User: A phenylalanine on one of the target's helices marks the site I'm interested in. The target is a phage tail assembly protein from Gammaproteobacteria, or possibly one domain of it.

Target sequence: MENPNSATITLNVPIKTSDKPIGSFTMRKPSAGELRGVKLFDMMQGDTAAYIEVLPRVTNPALTKGQAASLDLSDILQVMEKVGDWFAGKSESTPAA

Starting minibinder, 63 residues: SEELIREIRRQMRIKKRQIDILQDRADRVDDEEEMERIYKEIIRLTKDINYLNSLLIEAERNQ

How do they fit together?

Expert: The structures and binding effects here all come from computation, not measurement. That phenylalanine is the target's Phe41, touched by binder Lys16 and Ile19 from helix 1, and Thr46 and Ile49 from helix 2. Helix 2 also lies against target Ala32, Leu35, Leu40, Met44 and Phe87, while binder Gln23 and Val29 reach the target loop running from Arg36 to Lys39. Each mutant is compared with the parent sequence, meaning the best design so far.

User: What's Thr46Ile likely to do to binding?

Expert: Likely diminish it greatly. Binder Thr46 rests against target Phe41 and Met44. Isoleucine keeps those contacts and adds target Leu40, but binder Asn50 loses its hydrogen bond to target Gln45. The position may have little room for extra bulk, or may favor threonine's hydroxyl.

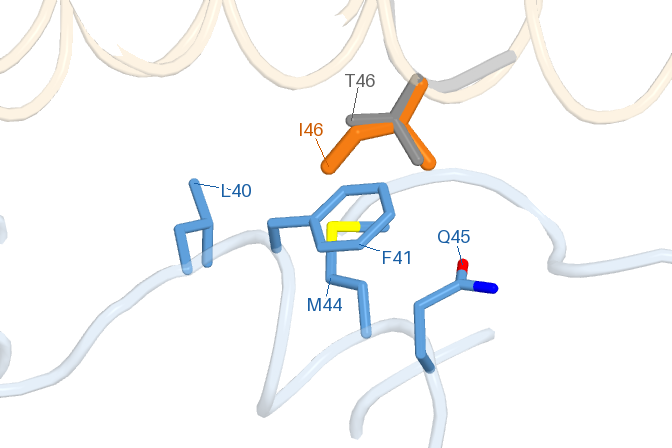
Thr46Ile beside target Leu40, Phe41, Met44 and Gln45, with the old binder overlaid on the new pose (old side chain gray, new orange, target blue). Throughout, dashed lines are the polar contacts of just the one model drawn; the description keeps to bonds found in a majority of the models.

User: What's the binding outcome of Ile19Phe?

Expert: A large predicted reduction. Ile19, on binder helix 1, nestles against target Phe41, and the mutant has no reliable modelled placement. A rigid ring may be too big for this spot, though there are no trustworthy new contacts to confirm that.

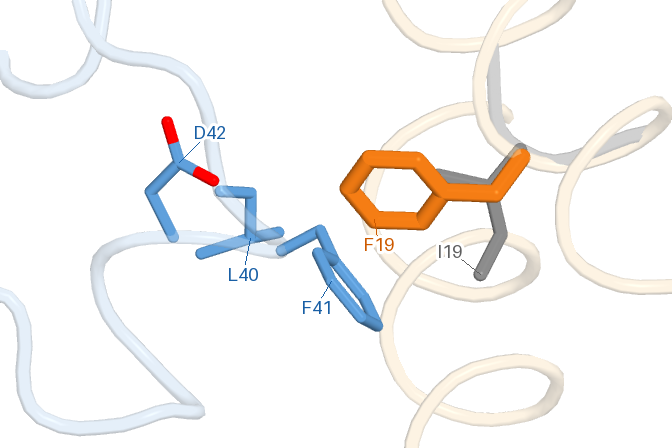
Ile19Phe overlaid on the earlier design's pose, near target Leu40, Phe41 and Asp42.

User: Before I put Met35Arg on the order sheet, does it hurt binding?

Expert: Yes, binding is predicted to suffer. Met35, on binder helix 2, lies against target Ala32 and Arg36. Arginine still reaches Ala32 but brings a positive charge close to Arg36, and the backbone hydrogen bond from binder Val29 to Arg36 disappears. Repulsion is a plausible cause.

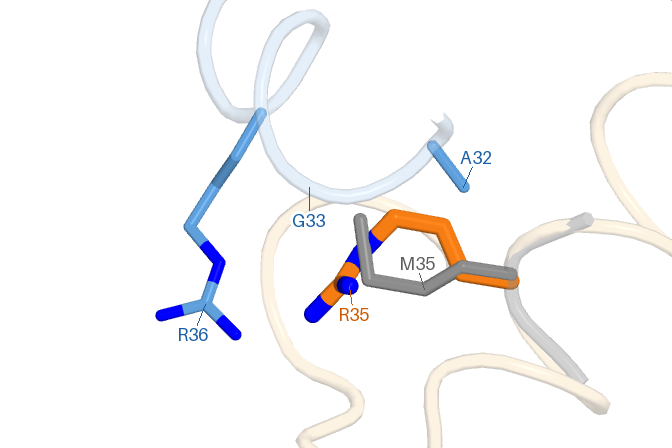
Met35Arg with target Ala32, Gly33 and Arg36.

User: Predict the outcome of Gln23Glu on complex formation.

Expert: Complex formation is predicted to be disfavored. Binder Gln23 hydrogen-bonds to the backbone of target Val38 and Leu40 and leans on Lys39. Glutamate stays against Lys39 but bonds to the backbone of Leu40 and Phe41 instead. Binder Lys47 also leaves target Ala88, and binder Ile49 leaves Phe41. An amide both donates and accepts hydrogen bonds, whereas a carboxylate only accepts, which may explain the shift.

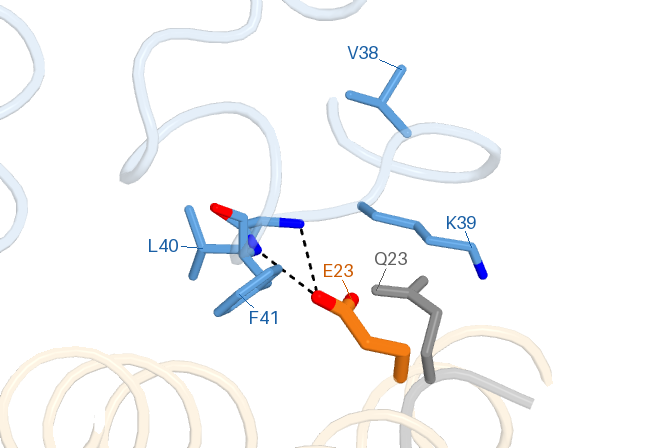
Gln23Glu with target Val38, Lys39, Leu40 and Phe41.

User: Is Asp30Asn expected to be affinity-enhancing or affinity-reducing?

Expert: Expected to be neither. This binder loop position only grazes target Arg36 with either side chain, so its charge seems to matter little. Binder Ile49 loses target Phe41 and binder Asn50 loses target Gln45, a reminder that contacts can vanish without an overall cost.

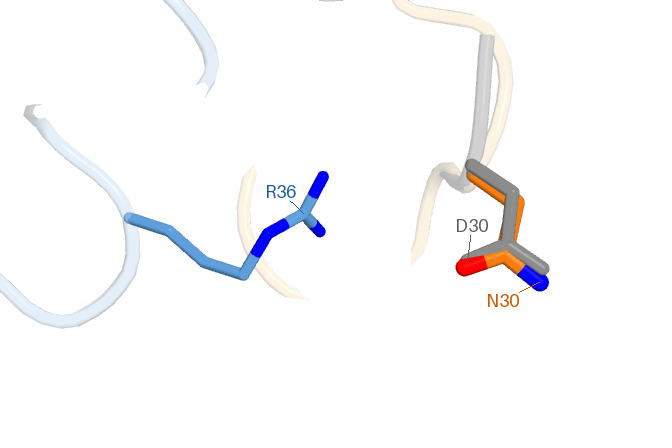
Asp30Asn with target Arg36.

User: So if I introduce Tyr39Lys, does binding go down?

Expert: Yes, it's predicted to drop sharply. Tyr39, on binder helix 2, covers target Ala32, Leu35 and Leu40, and with lysine no dependable binding arrangement emerges. A charged group is probably a poor match for that nonpolar patch.

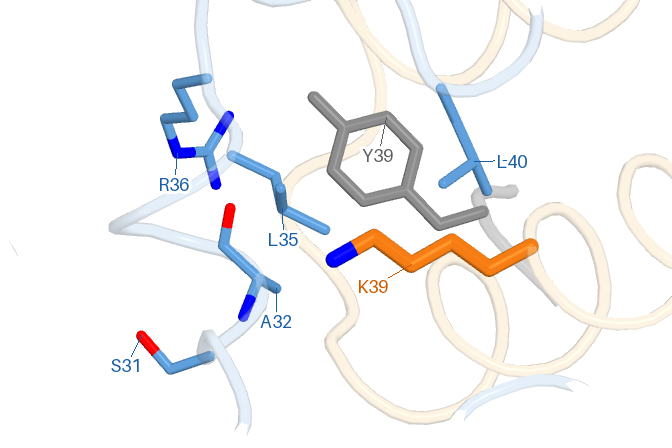
Tyr39Lys with target Ser31, Ala32, Leu35, Arg36 and Leu40.

User: What's Ile49Val likely to do?

Expert: Likely weaken binding. Binder Ile49 presses on target Phe41, whereas valine, one carbon smaller, hardly reaches it. Binder Lys16 loses its contact with the ring too. The edit seems to leave Phe41 less well enclosed.

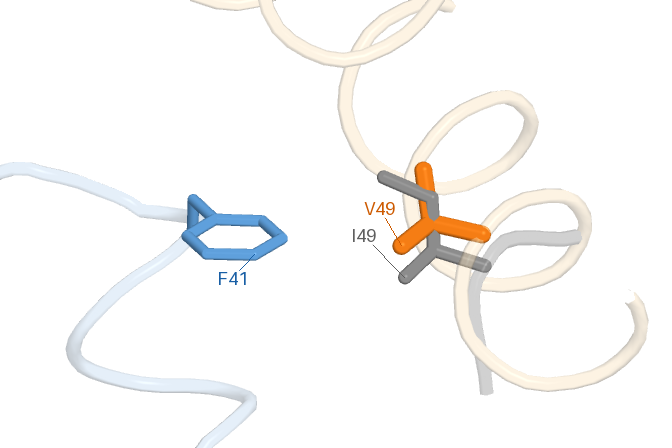
Ile49Val with target Phe41.

User: What's the binding outcome of Thr46Leu?

Expert: A large reduction is predicted. Threonine's contacts with target Phe41 and Met44 give way to a complex that can't be modelled with confidence. Isoleucine and leucine both add bulk and remove the hydroxyl, so either feature could be responsible.

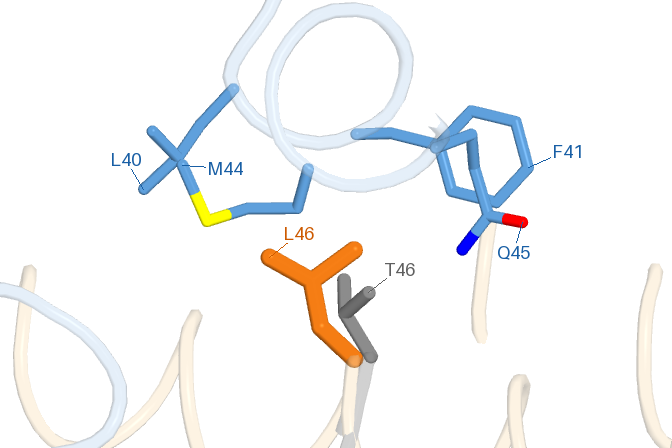
Thr46Leu with target Leu40, Phe41, Met44 and Gln45.

User: Before I order Ile43Met, does it hurt binding?

Expert: Yes, the prediction is weaker binding. At this position on binder helix 2, both side chains touch target Leu40, Met44 and Phe87, so the contacts don't explain the loss. Perhaps branched isoleucine fits more snugly than flexible methionine.

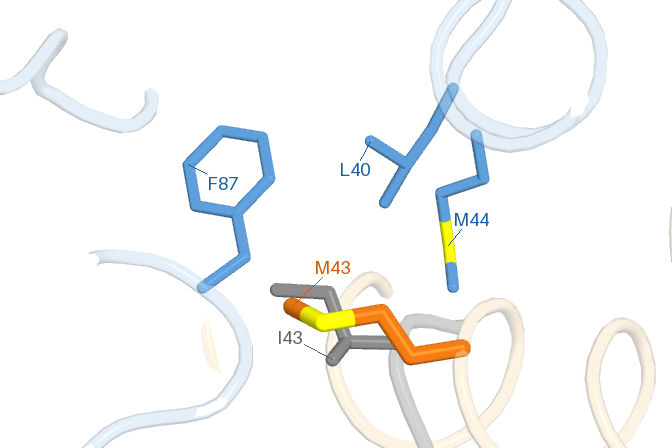
Ile43Met with target Leu40, Met44 and Phe87.

User: Predict how Glu36Lys affects complex formation.

Expert: It's predicted to be disfavored. Either residue at this spot on binder helix 2 just brushes target Ala32, though binder Lys47 loses its contact with target Ala88. That offers no clear explanation. Added positive charge in the region of target Arg36 might be unwelcome.

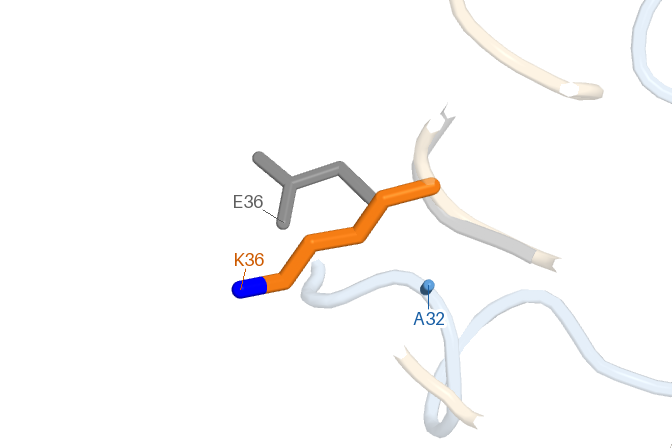
Glu36Lys with target Ala32.

User: Is Met35Leu expected to enhance or reduce affinity?

Expert: Expected to enhance it. Leucine keeps methionine's contacts with target Ala32 and Arg36, and the backbone of binder Asp30 gains a hydrogen bond to Arg36. A less flexible nonpolar side chain may help settle that arginine against the binder loop, without the repulsion suspected for Met35Arg. This mutant becomes the parent sequence.

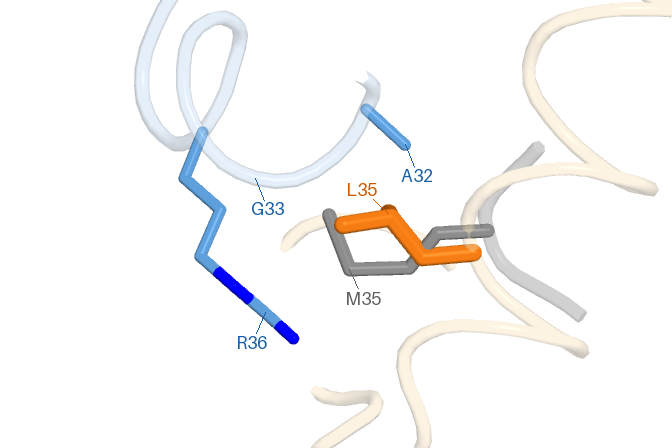
Met35Leu with target Ala32, Gly33 and Arg36.

User: If I introduce Gln11Arg, does binding go down?

Expert: No, it's predicted to hold steady. Neither residue at this position on binder helix 1 keeps in contact with the target. Binder Lys47 picks up a hydrogen bond to the backbone of target Ala88, without a clear benefit, and the edit isn't kept.

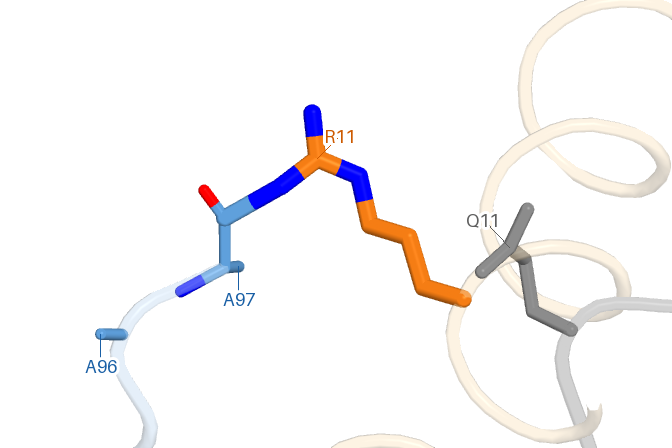
Gln11Arg with target Ala96 and Ala97.

User: What's Tyr39Leu likely to do to binding?

Expert: Likely enhance it. In the parent sequence, binder Tyr39 covers target Ala32, Leu35 and Leu40 and also hydrogen-bonds to the backbone of that Leu35. Leucine gives up the bond but keeps the nonpolar contacts, and binder Glu36 now settles against Ala32. Considered alongside Tyr39Lys, this suggests the patch favors a compact hydrophobic group and needs neither ring nor hydroxyl. The parent sequence now carries Met35Leu + Tyr39Leu.

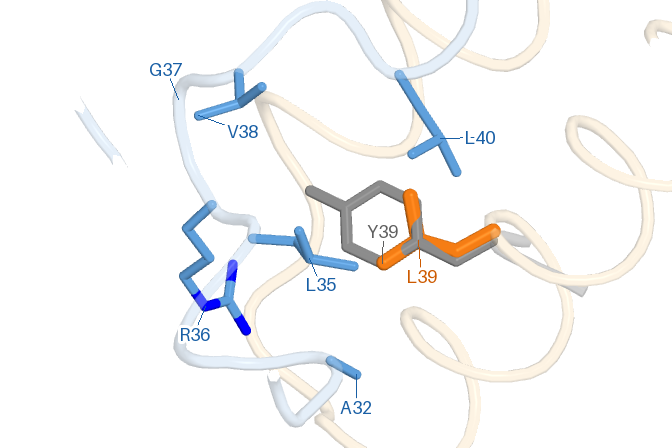
Tyr39Leu with target Ala32, Leu35, Arg36, Gly37, Val38 and Leu40.

User: What's the binding outcome of Gln23Asn?

Expert: A large predicted reduction. Asparagine loses glutamine's hydrogen bonds to the backbone of target Val38 and Leu40 and scarcely meets Lys39. Binder Asp30 also loses its bond to target Arg36, and binder Ile42 comes away from Leu40. Glutamate has the length and asparagine has the amide, but this position appears to need both.

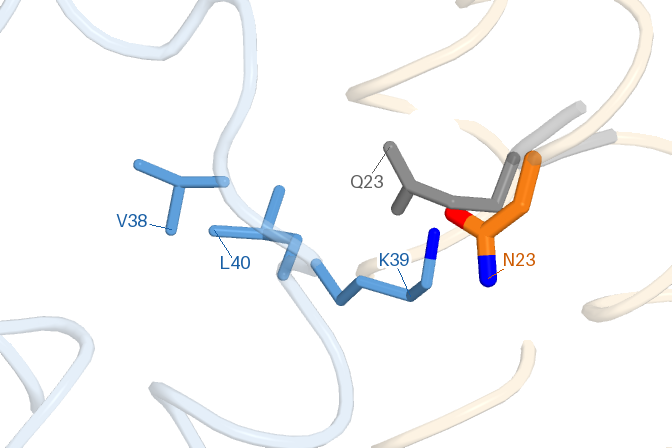
Gln23Asn with target Val38, Lys39 and Leu40.

User: Before I order Gln11Arg on this newer parent sequence, does it hurt binding?

Expert: No, it's predicted to be essentially neutral here too. Binder position 11 makes no lasting target contact before or after the edit, which is again left out.

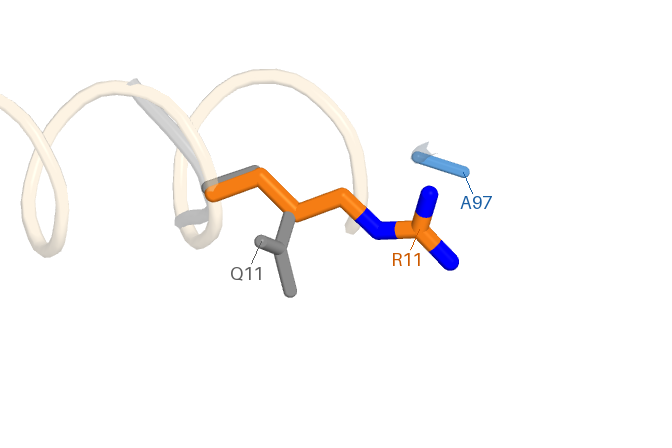
Gln11Arg near target Ala97, with the old binder overlaid on the new pose.

User: Predict the outcome of Leu52Asn on complex formation.

Expert: It's predicted to leave complex formation about the same. Neither leucine nor asparagine engages the target from this spot on binder helix 2, which probably explains the tolerance. The parent sequence stays as it is.

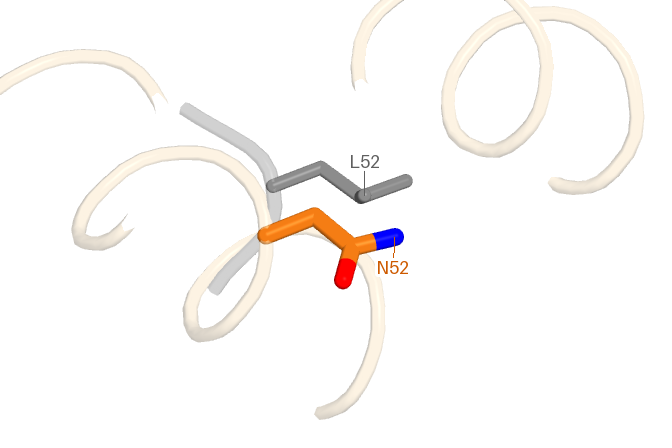
Leu52Asn, with no target residue close enough to be drawn.

User: Which design comes out best overall?

Expert: Met35Leu + Tyr39Leu, which has a confidently modelled interface and is predicted to bind far better than the starting design.

Its sequence: SEELIREIRRQMRIKKRQIDILQDRADRVDDEEELERILKEIIRLTKDINYLNSLLIEAERNQ

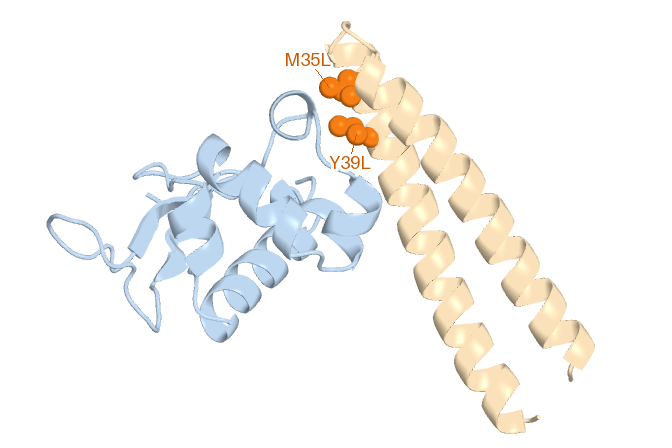
The whole final complex, with the target pale blue, the binder pale orange and the Met35Leu and Tyr39Leu side chains as orange spheres.

User: So what does this target want from a binder?

Expert: The predictions favor close-fitting aliphatic side chains around a precisely placed amide. Leucines at binder positions 35 and 39 suit the surface formed by target Ala32, Leu35, Arg36 and Leu40. Binder Ile43 suits target Leu40, Met44 and Phe87, with binder Ile42 also on Leu40. Target Phe41 is best enclosed by binder Ile19, Ile49 and the small Thr46, with Lys16 alongside.

On the polar side, the predictions favor glutamine at binder position 23 to bond with the target loop's backbone. The binder backbone at Val29 and Asp30 holds target Arg36, and binder Lys47 bonds to the backbone of target Phe87. Binder positions 11, 30 and 52 tolerate the edits tried.

The things to avoid in the binder, by these predictions, are positive charge at 35, 36 or 39, larger side chains at 19 or 46, methionine at 43, a shorter side chain at 49, and a shortened or acidic replacement for Gln23.